# Antibody Fv variants against a Sphingomonas DUF3489 protein

The target is a DUF3489 domain-containing protein from Sphingomonas.

Target sequence: MTTQKKATTKAAMVTKILSREKGATLPEMSKATGWQPHSCRAFLTGLRKKGSILKEQRSDGQLAYRIAPVVDHPSPIDAERAQ

Starting Fv, with heavy (HC) and light (LC) chains each numbered sequentially: VH: EVQLLQSGAELVRPGALVKLSCKASGFSLTNFVIHWVKQRPEQGLEWFGWILPSVGLAIYDPKFQGKASITADTSSNTAYLQLSSLTSEDTAVYYCAGEDLRTGRVDYWGQGTSVTVSS VL: DVLMTQTPLSLPVSLGDQASISCRSSQSLHGSKGNNLLEWYLQKPGQSPKLLIYKASNRFSGVPDRFSGSGSGTDFTLKISRVEAEDLGVYYCFQDLFYGPTFGGGTKLEIK

Predicted structure:
Amino acid sequence: MTTQKKATTKAAMVTKILSREKGATLPEMSKATGWQPHSCRAFLTGLRKKGSILKEQRSDGQLAYRIAPVVDHPSPIDAERAQ
Amino acid sequence: EVQLLQSGAELVRPGALVKLSCKASGFSLTNFVIHWVKQRPEQGLEWFGWILPSVGLAIYDPKFQGKASITADTSSNTAYLQLSSLTSEDTAVYYCAGEDLRTGRVDYWGQGTSVTVSS
Amino acid sequence: DVLMTQTPLSLPVSLGDQASISCRSSQSLHGSKGNNLLEWYLQKPGQSPKLLIYKASNRFSGVPDRFSGSGSGTDFTLKISRVEAEDLGVYYCFQDLFYGPTFGGGTKLEIK
Repeated sequence: MTTQKKATTKAAMVTKILSREKGATLPEMSKATGWQPHSCRAFLTGLRKKGSILKEQRSDGQLAYRIAPVVDHPSPIDAERAQ
Repeated sequence: EVQLLQSGAELVRPGALVKLSCKASGFSLTNFVIHWVKQRPEQGLEWFGWILPSVGLAIYDPKFQGKASITADTSSNTAYLQLSSLTSEDTAVYYCAGEDLRTGRVDYWGQGTSVTVSS
Repeated sequence: DVLMTQTPLSLPVSLGDQASISCRSSQSLHGSKGNNLLEWYLQKPGQSPKLLIYKASNRFSGVPDRFSGSGSGTDFTLKISRVEAEDLGVYYCFQDLFYGPTFGGGTKLEIK
């Protein structure tokens, strides 16, 4: 059983949106937190030290960052909702 | 089928501590954020916290810091809400709700657990 | 905190009427892509809430097309074109864009 970690509310919110399959762009992170872009990049740098951040280009050319999900057995419902 | 099944009703005394459970079936908790929502009798919905089980992070509405502890056990696929120092203000139905990390939508709801704090 | 204010608090209707419910947020819910990150839920008597509308105007799966959402920025509206008995209950708007998710105060749709 993993012990619960406490984080600042804004750091936890960014971690949540980065955990979504679509991830977040730097502007999305900045909007959610009120952080400047350099603070959002510093936060991503901190997360990358754990080796869990993916960077993907969206169809509109924007770079989205996301935490790699732990996928055990995705259900058909989850697969359909991801479209 | 995808379900969140919550533990049974609680009747407790002021000052007590209660731990509510929210068991997921049909999906892994690591694919979700589990929100906790309070609804006092004849009142509206009040969000008060969530947990991201995949990384073990929880946040709380400031009004509920010190009152609530939200945890998850991914091996049992169960989220927990612990409420401490109970008063009549804590008498409510407590819902757990699942935000699907693939969509970002809160579209799965438990049936609610009634907590009654009687003096 | 983003304050979500719903009006009216109670909306008495006859079956078949059009109903209109307003939600105002204290901050713009306009997302980075121009979409509006506002959700609507219905809680029928004795039931858990259920998602109706996401991103201000998109009906969730299985939601009848008599429900429609509109609005942008800070002002949002949910409309029901012909109220049916199954639509009775309490409607909530909800945001999860900013610091801490918040619900509106609710609008009770009930028979006159």

All structures and binding changes here are computational predictions, not observations.

## HC Ile59Ser + LC Gly31Phe

This variant is predicted to strengthen binding greatly and becomes the template. LC Gly31 has no lasting contact, whereas Phe31 rests against target Glu28 and Lys31 in a shifted pose. HC position 59 only grazes target Ala12 either way. The added aromatic surface is the likelier cause, though neither substitution is tested alone.

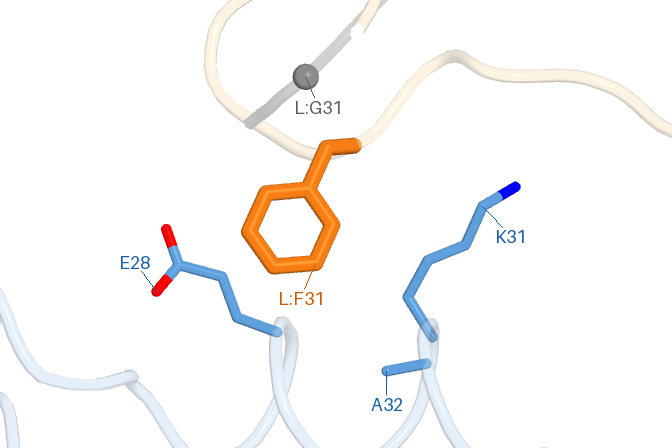
LC Gly31Phe, old residue in gray and new in orange, beside target Glu28, Lys31 and Ala32 in blue. Each close-up shows one of several predicted models, with close polar atoms joined by dashes; only those that persist from model to model count as bonds in the text.

## HC Leu57Glu + LC Phe98Ile

The pair is predicted to weaken binding, so the template stays. HC Leu57 covers target Ala12 and Thr15, while Glu57 only brushes Ala7 and Thr15; a charge may suit this small-residue patch poorly. LC Ile98 loses phenylalanine's faint contact with target Met13.

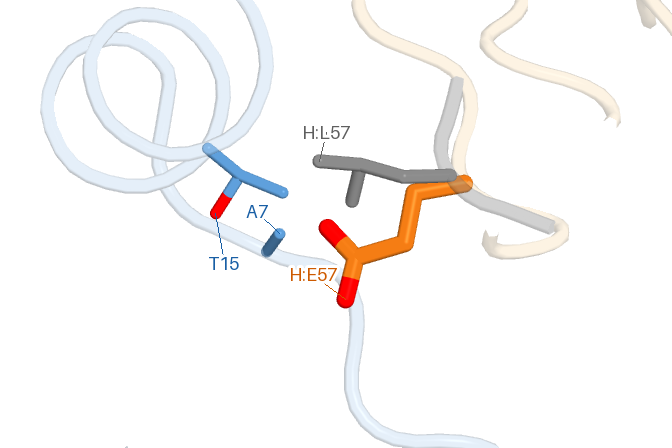
HC Leu57Glu near target Ala7 and Thr15, with the old binder overlaid on the new pose.

## HC Val55Ala + LC Tyr99Leu

By the model, this variant is less likely to bind, and it is dropped. The smaller HC Ala55 loosens contact with target Thr15. LC Leu99 keeps target Thr9 and adds Lys10, so the lost HC packing or the shifted pose may be responsible.

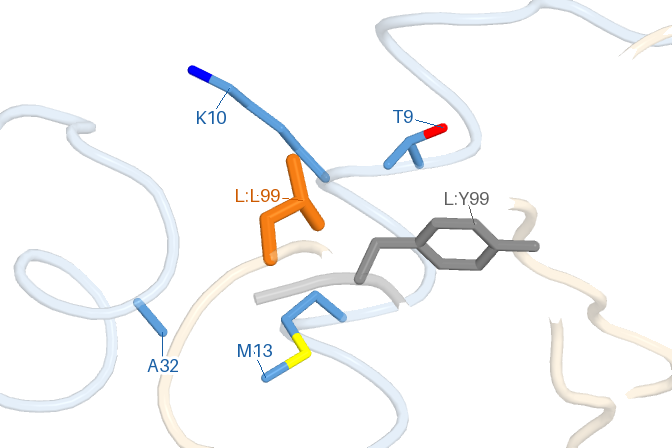
LC Tyr99Leu with target Thr9, Lys10, Met13 and Ala32.

## HC Ser54Arg + LC His30Leu + LC Lys33Pro + LC Asp96Tyr

Together these are predicted to boost binding, giving a new template. HC Arg54 hydrogen-bonds to the backbone of target Ser19, which serine did not reach. LC Tyr96 gives up aspartate's salt bridges to target Lys16 and Arg20, while LC positions 30 and 33 remain peripheral. The shifted pose adds packing that may compensate: HC Glu99 on target Lys16, LC Phe31 on target Ile17 and LC Leu97 on target Ala32.

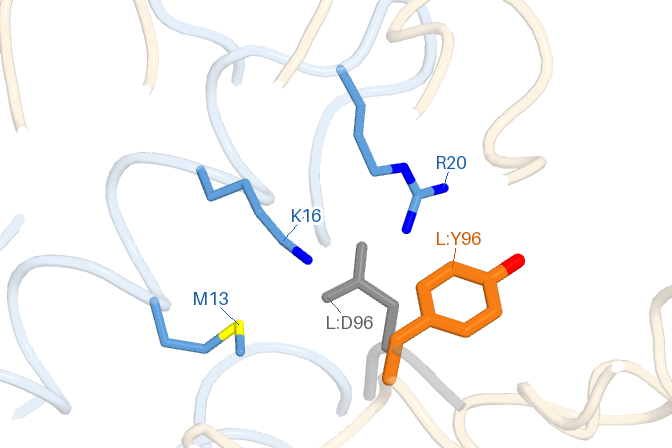
LC Asp96Tyr with target Met13, Lys16 and Arg20.

## HC Arg102Ile + LC Tyr99Ser

Predicted binding is about unchanged, and the template is kept. HC position 102 trades target Glu21 for Arg81 and Ala82. LC Ser99 still meets target Thr9, suggesting that this contact needs no ring.

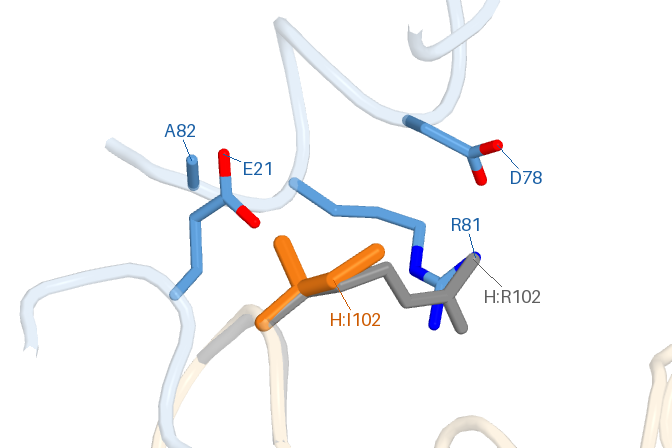
HC Arg102Ile near target Glu21, Arg81 and Ala82, with the old binder overlaid on the new pose.

## LC Leu30Pro + LC Leu97Phe + LC Phe98Ser + LC Tyr99His

This set is predicted to diminish binding and is discarded. LC Phe97 loses leucine's packing against target Lys31 and Ala32, and LC Ser98 and His99 only skim the surface. HC Arg54 also loses its hydrogen bond. New backbone hydrogen bonds, from LC Pro30 to target Lys31 and LC Tyr96 to target Lys16, apparently fail to compensate.

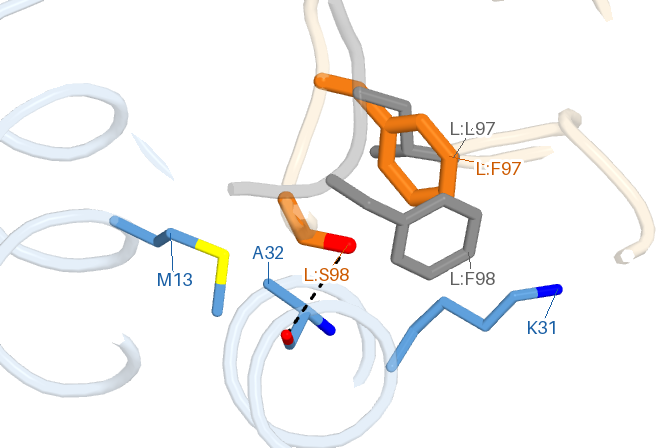
LC Leu97Phe + LC Phe98Ser near target Met13, Lys31 and Ala32, with the old binder overlaid on the new pose.

## LC Ser28Leu + LC Phe31Arg + LC Leu97Val + LC Tyr99Ser

The model finds this variant far less likely to bind, and the template stands. No reliable pose emerges. Putting arginine where LC Phe31 lay against target Ile17 and Glu28 plausibly disrupts packing, as may shortening LC Leu97.

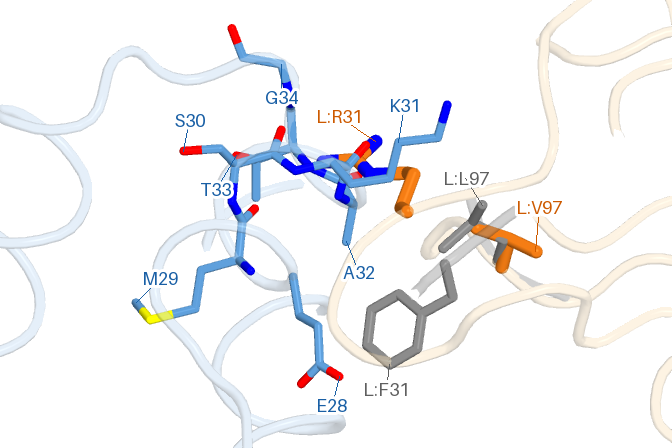
LC Phe31Arg + LC Leu97Val overlaid on the template's pose, near target Glu28, Lys31 and Ala32.

## HC Leu52Ile + HC Leu57Asn

Modelled binding hardly moves, so neither substitution is kept. HC Ile52 retains target Thr15 and exchanges Ser19 for Lys16, while HC Asn57 loses most of leucine's packing. New contacts of HC Trp50 with target Met13 and LC Tyr99 with target Ala12 may offset that.

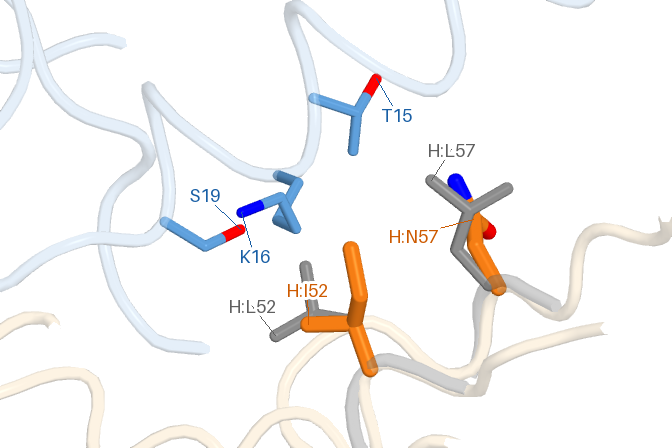
HC Leu52Ile + HC Leu57Asn near target Thr15, Lys16 and Ser19, with the old binder overlaid on the new pose.

## LC Ser32Thr + LC Tyr96Ala + LC Leu97Gly + LC Phe98Lys

These substitutions are predicted to weaken binding sharply and are dropped. LC Gly97 and Lys98 give up the packing around target Lys31 and Ala32, and LC Thr32 loses serine's hydrogen bond to target Glu28. The backbone bond between HC Leu101 and target Glu21 also disappears, so stripping hydrophobic bulk from the LC may unseat both chains.

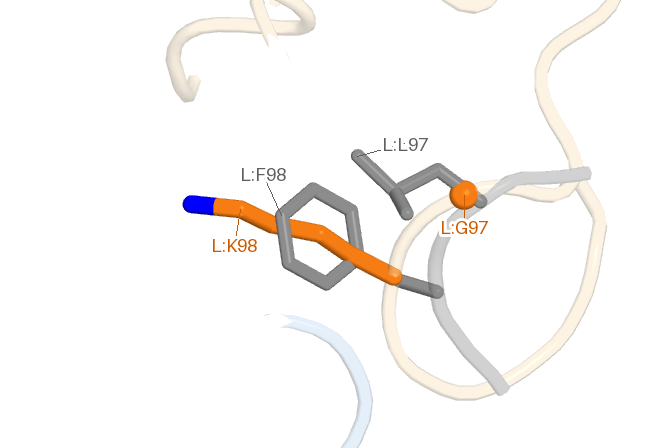
LC Leu97Gly + LC Phe98Lys, with the old binder overlaid on the new pose and no target residue close enough to draw.

## LC Ser28Asn + LC Ser32Asp + LC Tyr96Phe + LC Tyr99His

By the model, this variant is about as likely to bind as the template, which stays. LC Asn28 and His99 preserve the contacts with target Lys31 and Thr9. LC Asp32 replaces a hydrogen bond to target Glu28 with a like-charge encounter, perhaps balanced by a new backbone bond from LC Phe96 to target Lys16.

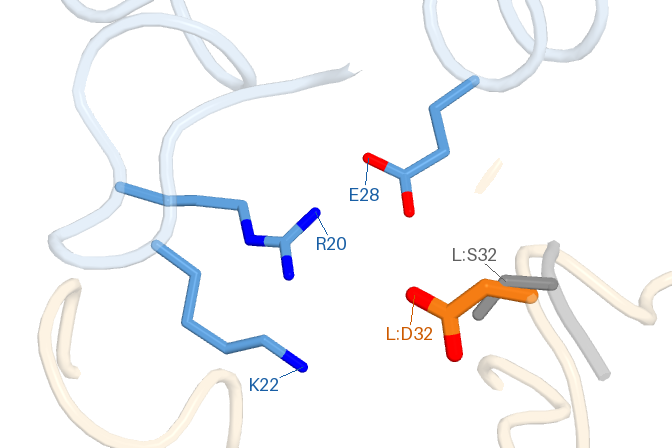
LC Ser32Asp near target Arg20, Lys22 and Glu28, with the old binder overlaid on the new pose.

## HC Leu52Phe + HC Leu57Phe + HC Glu99Asp + HC Leu101Ile

Binding is predicted to diminish greatly, leaving the template in place. The complex cannot be modelled with confidence. The shorter HC Asp99 might miss the salt bridge to target Lys16, β-branched HC Ile101 might fit poorly against target Ser19 and Arg20, or the phenylalanines might crowd target Thr15.

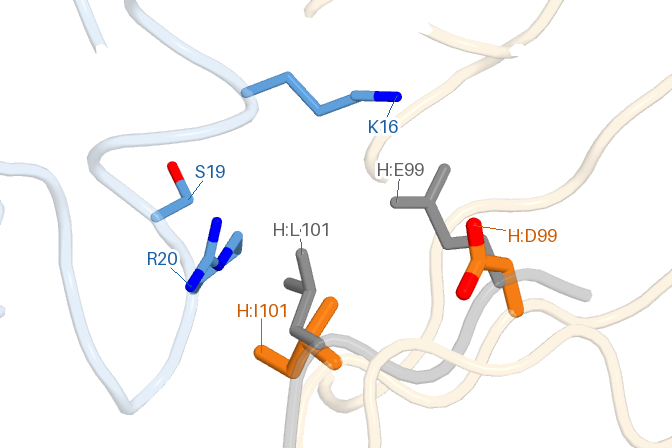
HC Leu101Ile + HC Glu99Asp overlaid on the template's pose, near target Lys16, Ser19 and Arg20.

## HC Leu57Phe + HC Leu101Tyr + LC Ser28Tyr + LC Phe31Asp

This combination is predicted to weaken binding severely and is set aside. Without a dependable pose, only the template's contacts offer clues. LC Asp31 would put an acid beside target Glu28, and HC Tyr101 may be too large for leucine's place against target Ser19 and Arg20.

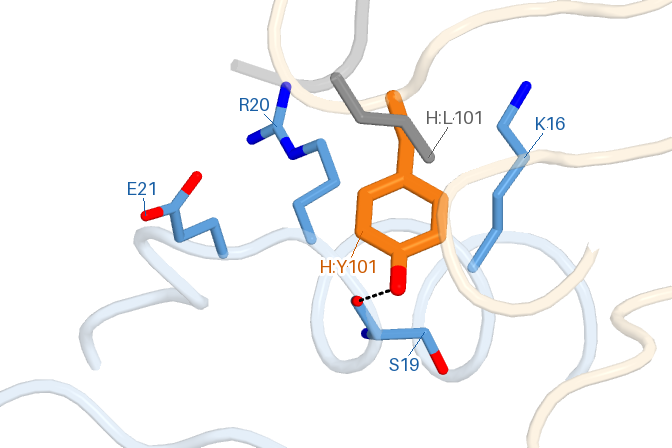
HC Leu101Tyr with target Lys16, Ser19, Arg20 and Glu21.

## HC Arg102Gly + LC Ser28Asp + LC Ser32Tyr + LC Tyr99Phe

Little change in binding is predicted, and the template remains. LC Asp28 adds a salt bridge to target Lys31, LC Tyr32 hydrogen-bonds to target Arg20 and the Gly23 backbone, and LC Phe99 keeps target Thr9. Losses may cancel the gains: HC Gly102 scarcely reaches target Glu21, HC Arg54 loses its hydrogen bond, and LC Leu97 loses its packing against target Ala32.

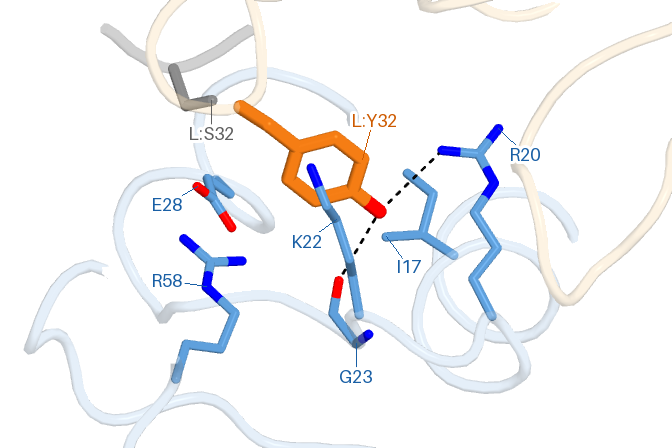
LC Ser32Tyr with target Arg20, Lys22, Gly23 and Glu28.

## HC Glu99Arg + HC Arg102Tyr + LC Ser28Leu + LC Ser32Asn

The variant is much less likely to bind, by the model, and is not kept. Its placement is uncertain. Charge reversal is a plausible cause, since HC Arg99 would repel target Lys16 where glutamate formed a salt bridge.

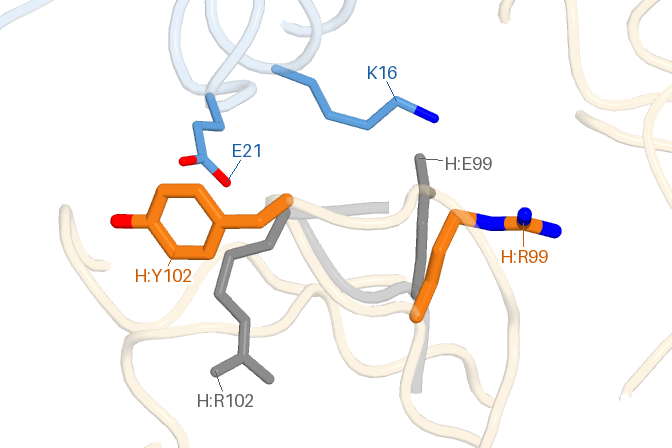
HC Arg102Tyr + HC Glu99Arg overlaid on the template's pose, near target Lys16 and Glu21.

## HC Leu57Ile + HC Arg102Lys

Predicted binding stays roughly level, and the template is unchanged. Both substitutions conserve chemistry and contacts: HC Ile57 still covers target Ala12 and Thr15, and HC Lys102 still lies against target Glu21.

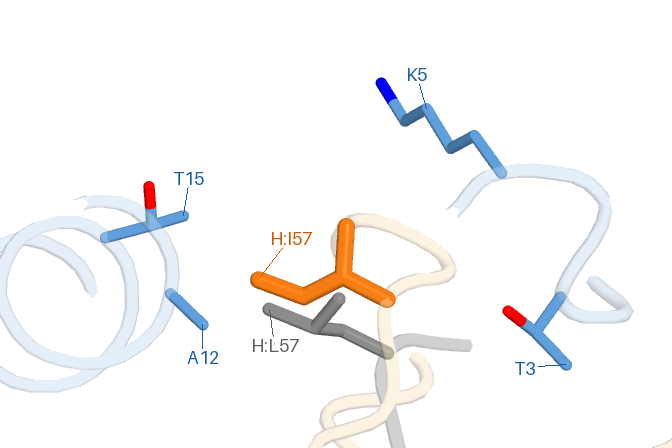
HC Leu57Ile with target Thr3, Lys5, Ala12 and Thr15.

## HC Val33Gln + HC Leu57His + HC Glu99Thr + LC Phe31His

A large weakening of binding is predicted, so the template is retained. The model settles on no trustworthy pose. Hydrophobic contact residues turn polar, and target Lys16 stands to lose both its packing with HC Val33 and its charge partner, HC Glu99.

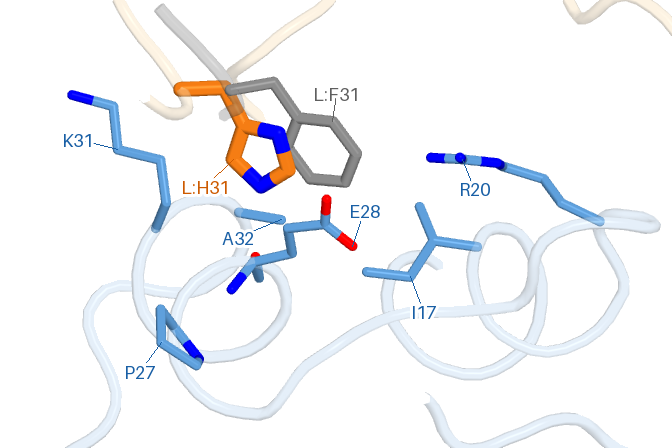
LC Phe31His overlaid on the template's pose, near target Ile17, Arg20, Glu28 and Lys31.

## HC Val55Leu + HC Ser59Ile + HC Gly104Glu + LC Gly100Pro

This set is predicted to strengthen binding and becomes the template. Where glycine made no stable contact, HC Glu104 forms salt bridges with target Arg20 and Lys22. That charge match is the likeliest explanation, although it is not isolated. HC Leu55 and the restored HC Ile59 touch the target only lightly, and LC Pro100 has no steady contact. In the shifted pose, HC Trp50 gains target Met13, while LC Ser32 loses its hydrogen bond to target Glu28.

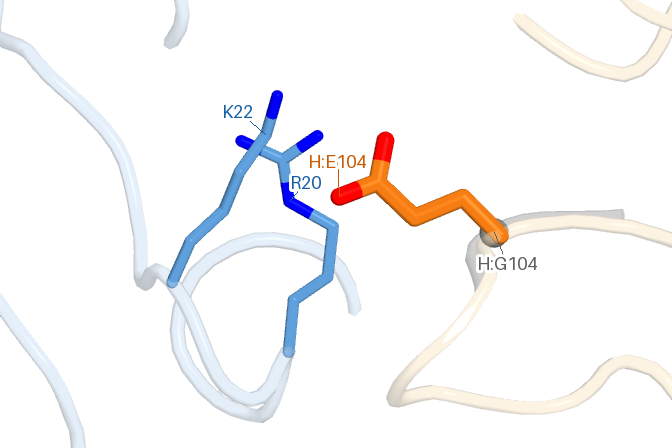
HC Gly104Glu with target Arg20 and Lys22.

## HC Ser54Arg + HC Val55Leu + HC Gly104Glu + LC His30Leu + LC Gly31Phe + LC Lys33Pro + LC Asp96Tyr + LC Gly100Pro

These net substitutions give the best design, which has a confidently modelled interface and is predicted to bind far better than the start.

Final sequence: VH: EVQLLQSGAELVRPGALVKLSCKASGFSLTNFVIHWVKQRPEQGLEWFGWILPRLGLAIYDPKFQGKASITADTSSNTAYLQLSSLTSEDTAVYYCAGEDLRTERVDYWGQGTSVTVSS VL: DVLMTQTPLSLPVSLGDQASISCRSSQSLLFSPGNNLLEWYLQKPGQSPKLLIYKASNRFSGVPDRFSGSGSGTDFTLKISRVEAEDLGVYYCFQYLFYPPTFGGGTKLEIK

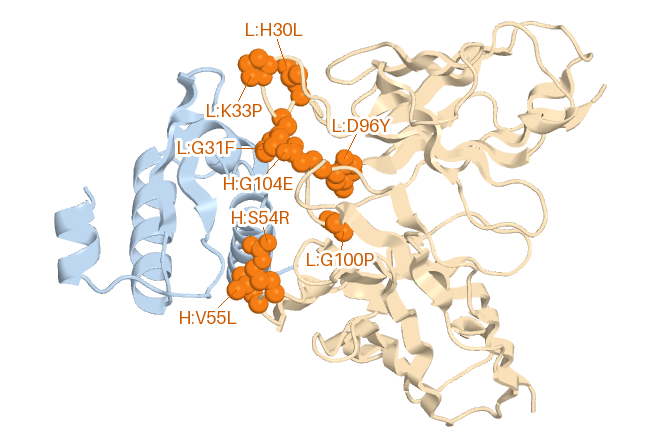
The final complex, with the target in pale blue, the binder in pale orange and side chains that differ from the start as orange spheres.

The predictions favor glutamates facing the target's basic residues: HC Glu99 at target Lys16, and HC Glu104 at target Arg20 and Lys22. They also favor aromatic or aliphatic packing along the target's helices, with LC Phe31 over target Ile17, Glu28 and Lys31, and LC Leu97 and Phe98 around target Lys31 and Ala32. HC Val33 and Trp50 flank target Lys16, while HC Leu101 and Arg54 hydrogen-bond to the target backbone at Glu21 and Ser19, respectively. HC position 102 and LC position 99 tolerate varied side chains.

The model disfavors charged or polar replacements for LC Phe31, loss of hydrophobic bulk at LC positions 97 and 98, and the tested replacements of HC Glu99 and Leu101. Each of these came with other substitutions, so their individual costs remain inferences.